# Designing a minibinder for a viral VRR-NUC domain protein

A tryptophan projects from a helix of the target, a viral VRR-NUC domain-containing protein, amid greasy side chains and a few positive charges. A 94-residue minibinder is modelled against this surface. All structures and changes in binding here are computed, and none has been checked by measurement.

Target: MARWLTEAQVKKRVKKQLGEYTKRFWYMPGPSPFTTMDGQPDIILVWKGVYIGIEVKGPKYRQSPEQRIFQKRLVDAGGIYLLVTSYNIHKFPFYLRLIRWMIGKKHAIWRSEKAV

Starting binder: MITMNPKRQKMFDMMMKVADDEEFQKAAKENGENKEKMKKLMIKKAQEFNEKGELDFDVEILIKLKTKEEKEDLLSIAEGLVEIAKELAKEEEQ

Each candidate is compared with the incumbent, the best design so far. Edited residues belong to the binder, and the residues they touch belong to the target.

## Candidate 1

Tyrosine goes in place of Met1, threonine in place of Glu70 and glutamate in place of Leu88. The originals touch Leu83, Ala108 and Ser112, and Phe94, respectively. Do these edits strengthen or weaken the modelled complex?

Prediction: They weaken it, so the starting design stays. The binder shifts, Tyr1 hydrogen-bonds to Gln63, and Thr70 meets His107. Glu88 leaves Phe94 to pair with Lys91, which loses the binder's Asp20. Trading greasy packing for a substitute salt bridge may be a poor exchange.

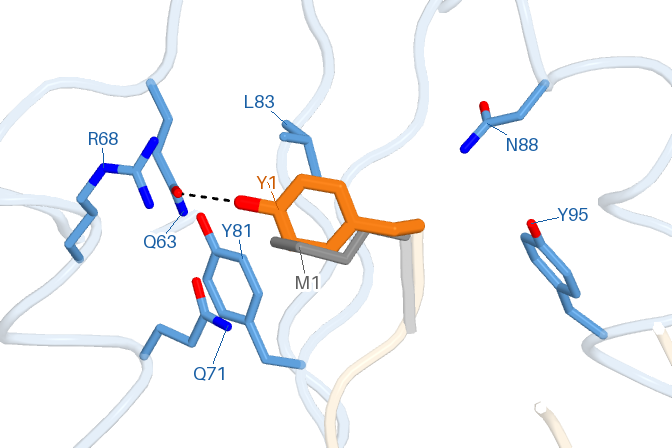
Tyrosine (orange) in place of Met1 (gray), with target residues in blue, including Gln63 and Leu83. Throughout, dashed lines are the polar contacts of just the one model drawn; the description keeps to bonds found in a majority of the models.

## Candidate 2

Ile2 rests on Leu82 and Tyr95, and Glu83 pairs with Arg97. Claim: with arginine in place of Ile2 and tyrosine in place of Glu83, predicted binding is about equal. True or false?

Prediction: True, and the incumbent stays. Arg2 finds no lasting partner and Tyr83 only grazes Arg97. The binder repositions, and its Arg8 reaches Val50, Gly78 and Ile80, perhaps compensating.

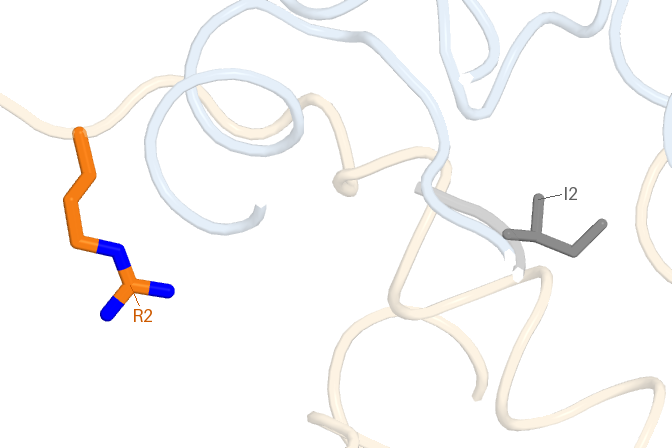
Arginine in place of Ile2, with the old binder overlaid on the new pose and no target residue near enough to draw.

## Candidate 3

In the fifth helix, Glu83 and Glu87 pair with Arg97, while Glu87 and Leu88 lie against Phe94. What is the impact of leucine in place of Glu83, aspartate in place of Glu87 and tyrosine in place of Leu88?

Prediction: Most likely negative, so all are dropped. Asp87 and Tyr88 keep the old partners, but Leu83 loses Arg97 and the binder's Asp20 loses Lys91. Giving up both salt bridges could explain it.

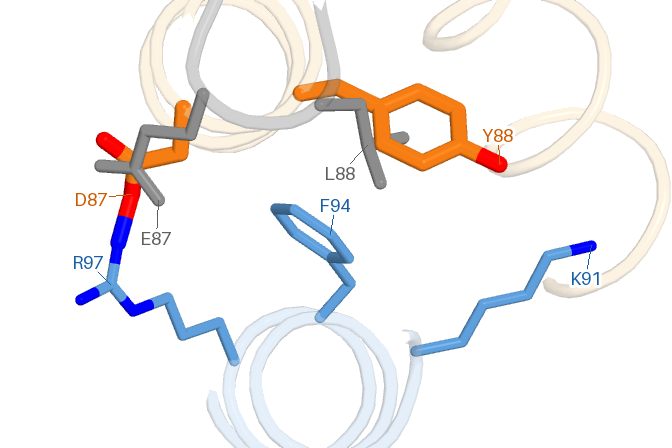
Aspartate in place of Glu87 and tyrosine in place of Leu88, beside target Lys91, Phe94 and Arg97.

## Candidate 4

Met1 holds Leu83 through packing and a backbone hydrogen bond. Will the target be bound less tightly with glutamine in place of Met1?

Prediction: No, about as tightly, and the incumbent stands. The packing goes, as do some distant contacts with Ala108 and Ile109. The backbone bond, which needs no particular side chain, survives.

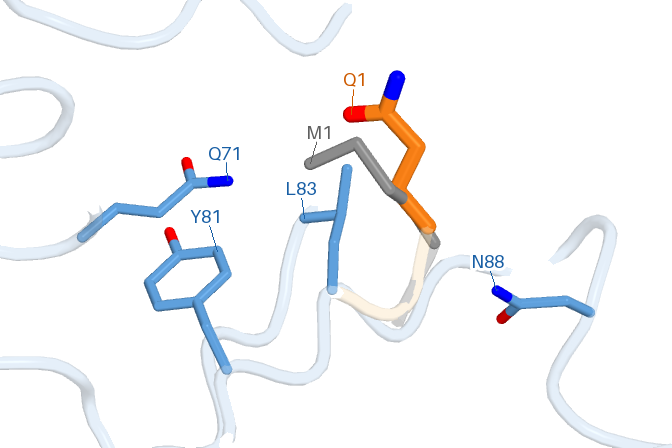
Glutamine in place of Met1, near target Tyr81 and Leu83.

## Candidate 5

Neither Asn34, in a loop, nor Gly80, in the fifth helix, has a steady partner. Do aspartate in place of Asn34 and valine in place of Gly80 strengthen or weaken the complex?

Prediction: They strengthen it, making this the incumbent. Val80 settles against Trp101, while the binder's Ser76 and Asp73 gain hydrogen bonds to Trp101 and His107. Asp34 stays clear of the target. Valine plausibly fills a gap beside the ring, though neither edit is tested alone.

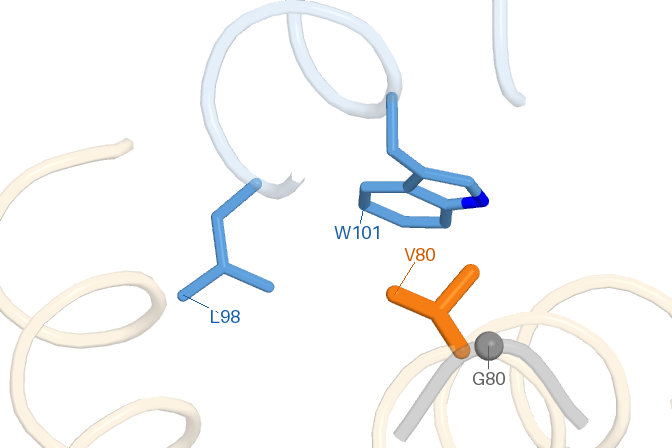
Valine in place of Gly80, beside target Leu98 and Trp101.

## Candidate 6

Thr3 touches Val75 and hydrogen-bonds to Gln71 and the Tyr81 backbone. Claim: isoleucine in place of Thr3 leaves binding about equal. True or false?

Prediction: True, so threonine stays. Ile3 keeps the backbone bond and packs against all these neighbors, which may offset the lost bond to Gln71.

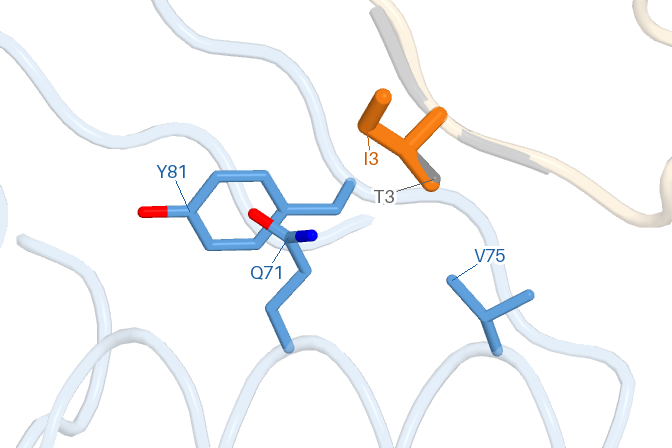
Isoleucine in place of Thr3, with target Gln71, Val75 and Tyr81.

## Candidate 7

In the first helix, Met11 touches Trp110, and Phe12 sits among Tyr95, Leu98 and Met102. How would you describe the impact of asparagine in place of Met11 and leucine in place of Phe12?

Prediction: Probably negative, and both are discarded. The partners remain and Leu12 adds Ile99, but the binder's Arg8 leaves Trp110 and its Met15 leaves Trp101. Smaller side chains, one polar, may fill this greasy surface less well.

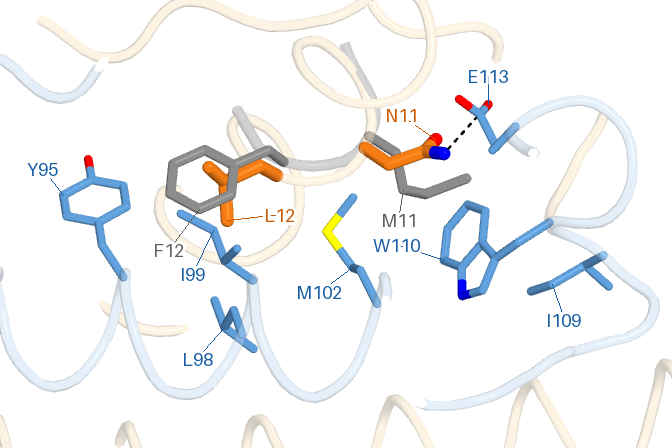
Asparagine in place of Met11 and leucine in place of Phe12, near target Tyr95, Leu98, Met102 and Trp110.

## Candidate 8

Met15 touches Leu98 and Trp101, and Ile77 also meets Trp101. Will binding loosen with threonine in place of Met15 and valine in place of Ile77?

Prediction: No, it holds about level, and the incumbent remains. Thr15 reaches only Leu98, but Val77 still covers Trp101, which may suffice.

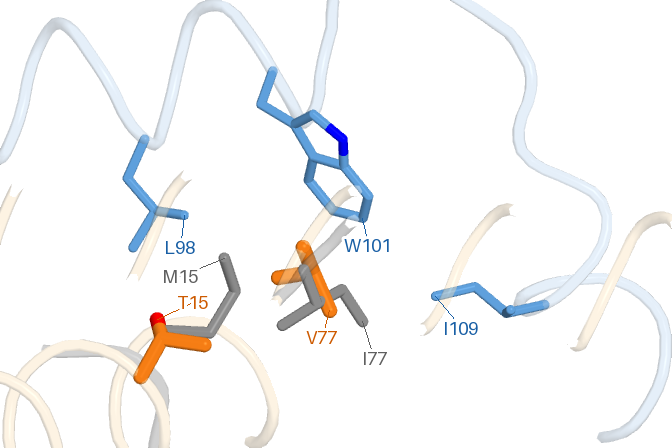
Threonine in place of Met15 and valine in place of Ile77, by target Leu98 and Trp101.

## Candidate 9

Met1 still holds Leu83 in the present incumbent. Does glutamine in place of Met1 strengthen or weaken this complex?

Prediction: It does neither and is not kept. Gln1 preserves both packing and backbone bond, again suggesting that methionine is dispensable.

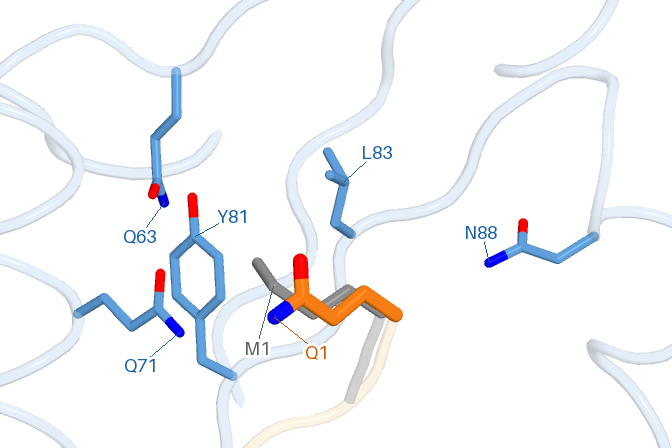
Glutamine in place of Met1, near target Gln63, Tyr81 and Leu83.

## Candidate 10

Met11 lies on Trp110, while Glu87 touches Phe94 and pairs with Arg97. Claim: phenylalanine in place of both Met11 and Glu87 gives about equal binding. True or false?

Prediction: True, so neither is adopted. Phe11 adds Ile109, while Phe87 keeps Phe94 but forfeits the salt bridge. Gain and loss may cancel.

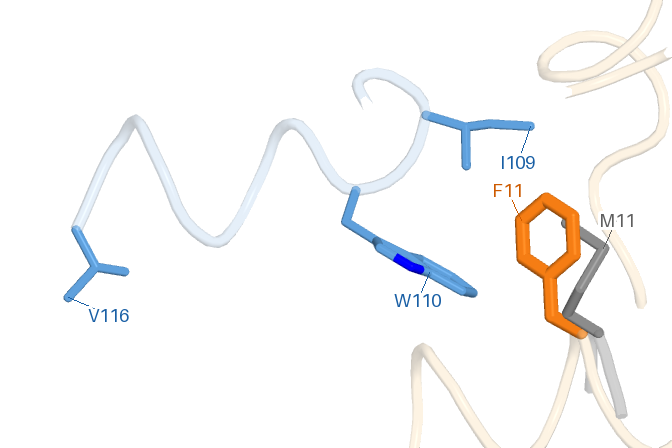
Phenylalanine in place of Met11, beside target Ile109 and Trp110.

## Candidate 11

Val80 rests on Trp101, and Glu91 on Phe94. What impact do tryptophan in place of Val80 and lysine in place of Glu91 have?

Prediction: A negative one, most likely, and the incumbent stays. Both keep their partners and Trp80 adds Arg97, but the binder's Ser76 loses Trp101 and its Ile84 loses Leu98. The bulky ring may crowd its neighbors, and lysine may suit this positive patch poorly.

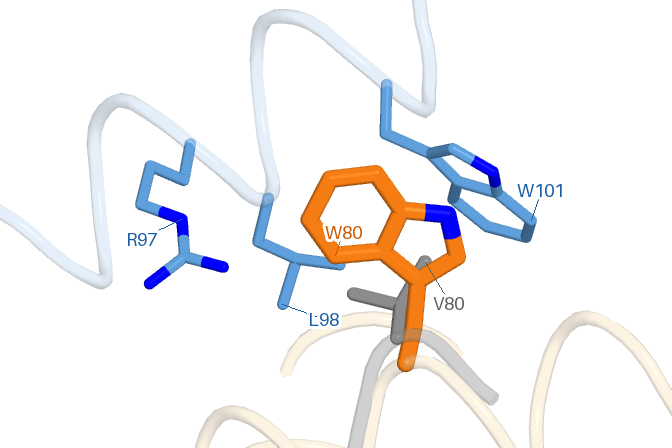
Tryptophan in place of Val80, with target Arg97, Leu98 and Trp101.

## Candidate 12

Met1 contacts Leu83, and Ser76 hydrogen-bonds to Trp101. Will the target be held less tightly with leucine in place of both Met1 and Ser76?

Prediction: Yes, less tightly, so both are dropped. Leu1 behaves like methionine, but Leu76 has no steady partner. The binder's Val80 also leaves Trp101, and its Glu87 loses the Arg97 salt bridge. Losing the small hydroxyl side chain is the likelier cause.

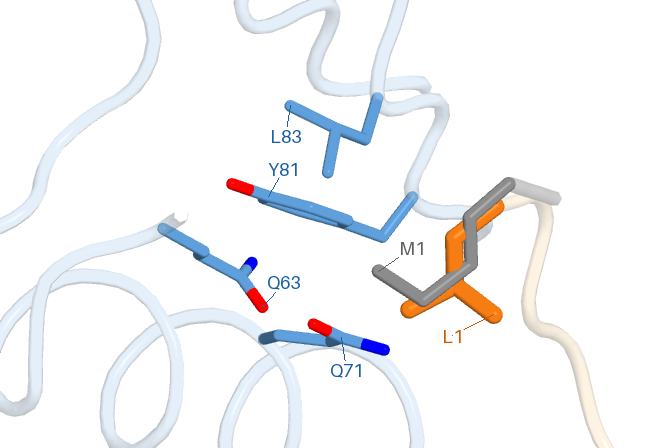
Leucine in place of Met1, near target Tyr81 and Leu83.

## Candidate 13

Asp73 hydrogen-bonds to His107 and the backbone of Ala108 and Ile109. Does glutamate in place of Asp73 strengthen or weaken the complex?

Prediction: Neither, so aspartate stays. Glu73 gives up the His107 bond but keeps those to the backbone, which either acid can apparently serve.

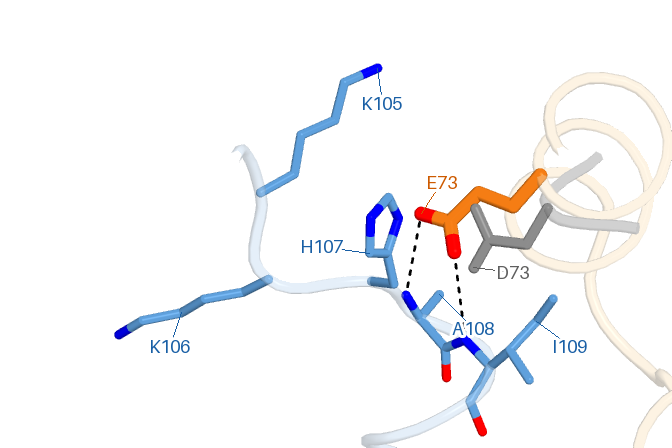
Glutamate in place of Asp73, with target His107, Ala108 and Ile109.

## Candidate 14

Glu70 packs against Ala108, and Leu81 just brushes Leu98. Claim: aspartate in place of Glu70 and phenylalanine in place of Leu81 leave binding about equal. True or false?

Prediction: False; the variant binds worse and is set aside. Asp70 hardly reaches Ala108, and Phe81 has no stable partner. Links to Trp101, His107 and Arg111 lapse elsewhere, though the contacts do not show why.

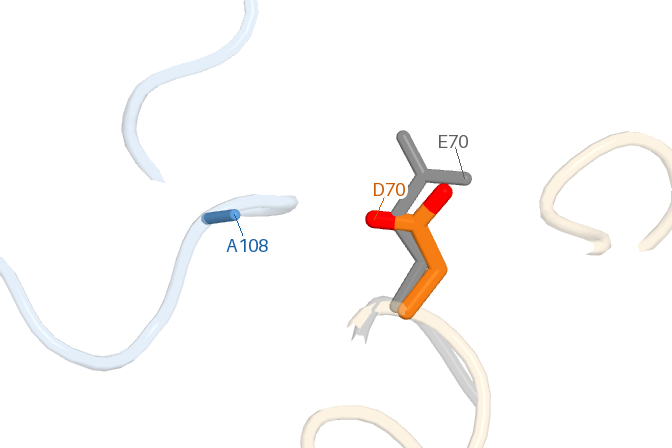
Aspartate in place of Glu70 near target Ala108, with the old binder overlaid on the new pose.

## Candidate 15

Arg8 touches Met102 and Trp110, and Phe12 touches Tyr95, Leu98 and Met102. How would you describe the impact of threonine in place of Arg8 and proline in place of Phe12?

Prediction: Most likely negative, and the incumbent stands. The binder shifts, with Thr8 meeting Gly78, Ile80 and Trp110, and Pro12 meeting Tyr95 and Ile99. Proline removes a large ring and may distort the helix.

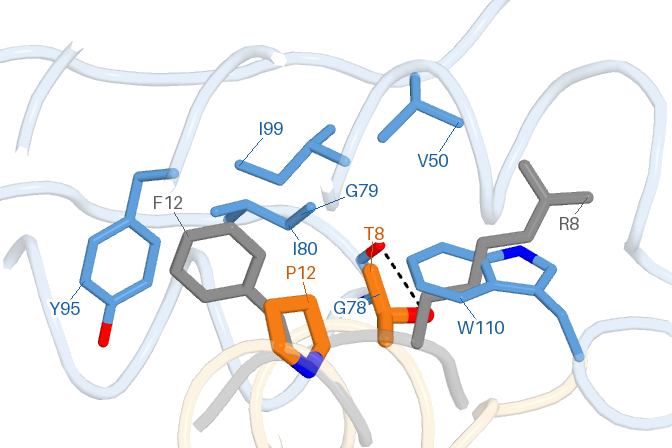
Threonine in place of Arg8 and proline in place of Phe12, with the old binder overlaid on the new pose, near target Ile80, Tyr95, Ile99 and Trp110.

## Candidate 16

Phe57 has no steady partner, Leu65 touches Ile109, and Leu88 touches Phe94. Will binding loosen with isoleucine in place of Phe57, alanine in place of Leu65 and glutamine in place of Leu88?

Prediction: No, it stays much the same, and nothing is kept. Ile57 and Ala65 make no lasting contact, but the binder's Glu70 picks up Ile109, perhaps compensating. Gln88 still lies against Phe94.

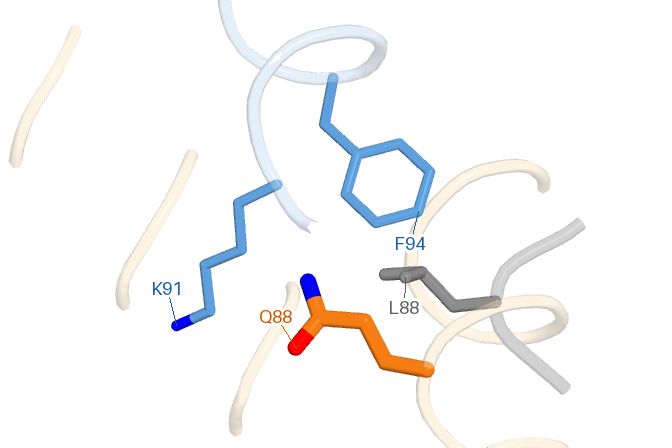
Glutamine in place of Leu88, beside target Lys91 and Phe94.

## Candidate 17

Lys7 skims Trp110, and Met16 packs against Tyr95 and Leu98. Do glutamate in place of Lys7 and glutamine in place of Met16 strengthen or weaken the complex?

Prediction: They do neither, and the incumbent remains. Glu7 moves onto Trp110 as Gln16 draws back from its partners, possibly an even trade.

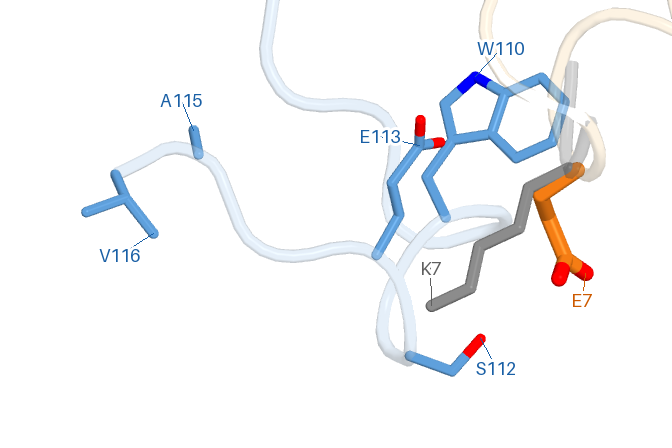
Glutamate in place of Lys7, near target Trp110 and Glu113.

## Candidate 18

Pro6 has no steady partner, Ile77 touches Trp101, and Ile84 touches Phe94, Arg97 and Leu98. Claim: lysine in place of Pro6, methionine in place of Ile77 and valine in place of Ile84 give about equal binding. True or false?

Prediction: False; the variant binds better and becomes the incumbent. Lys6 has no steady partner here, Met77 keeps Trp101, and Val84 lets go of Leu98. The binder's Arg8, Phe12 and Met15 gain Gly78, Ile99 and Met102, respectively. The first helix may seat better, but no single edit can be credited.

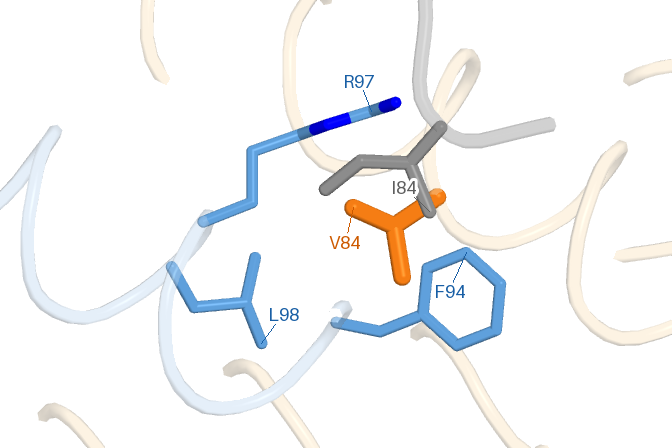
Valine in place of Ile84, with target Phe94, Arg97 and Leu98.

## Candidate 19

Leu88 packs against Phe94. What is the impact of isoleucine in place of Leu88?

Prediction: Most likely positive, and the edit is kept. Ile88 touches both Phe94 and Lys91. Farther away, the binder's Asn5 gains Ala77 and Gly78 and its Gln9 gains Tyr81, while its Phe12 leaves Tyr95. Isoleucine's earlier branch point may fit this spot better and adjust how the binder sits.

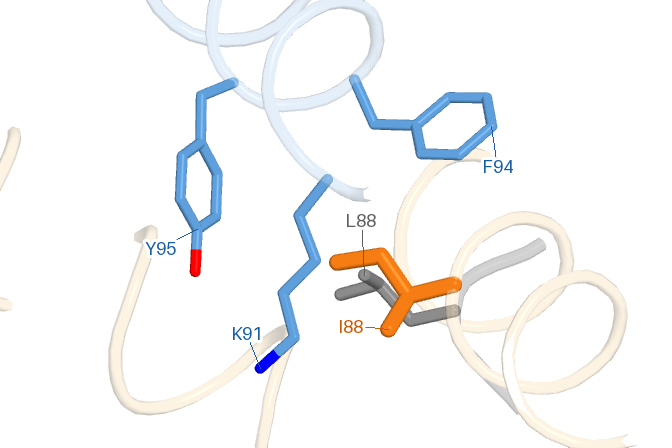
Isoleucine in place of Leu88, beside target Lys91, Phe94 and Tyr95.

## What does this target want?

Candidate 19 is the best overall, predicted to bind far better than the start. It carries Lys6, Asp34, Met77, Val80, Val84 and Ile88.

Final binder: MITMNKKRQKMFDMMMKVADDEEFQKAAKENGEDKEKMKKLMIKKAQEFNEKGELDFDVEILIKLKTKEEKEDLLSMAEVLVEVAKEIAKEEEQ

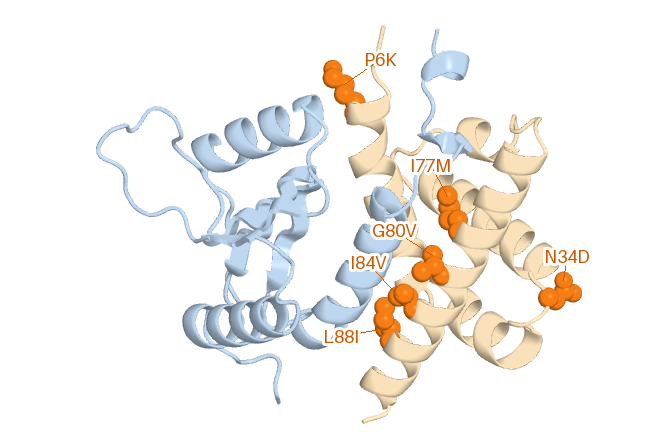
The final complex, with the target pale blue, the binder pale orange and changed side chains as orange spheres.

The predictions favor two helices covering the target's greasy surface from Phe94 to Trp110. On the binder's first helix, Met11, Phe12 and Met15 supply large nonpolar side chains around Leu98, Trp101, Met102 and Trp110, although threonine is tolerated at 15. On its fifth, moderately sized nonpolar residues suit: Met77 and Val80 against Trp101, and Val84 and Ile88 against Phe94. Only isoleucine at 88 shows a predicted gain in isolation.

Polar contacts frame this core. The models favor a small hydrogen-bonding residue at binder position 76 for Trp101, an acid at 73 for the backbone at Ala108, and acids facing the target's Lys91 and Arg97. The binder's first three residues appear forgiving.

The changes to avoid, all seen within combined edits, are proline or leucine at 12, asparagine at 11, bulky side chains at 76 or 80, and glutamate or tyrosine at 88.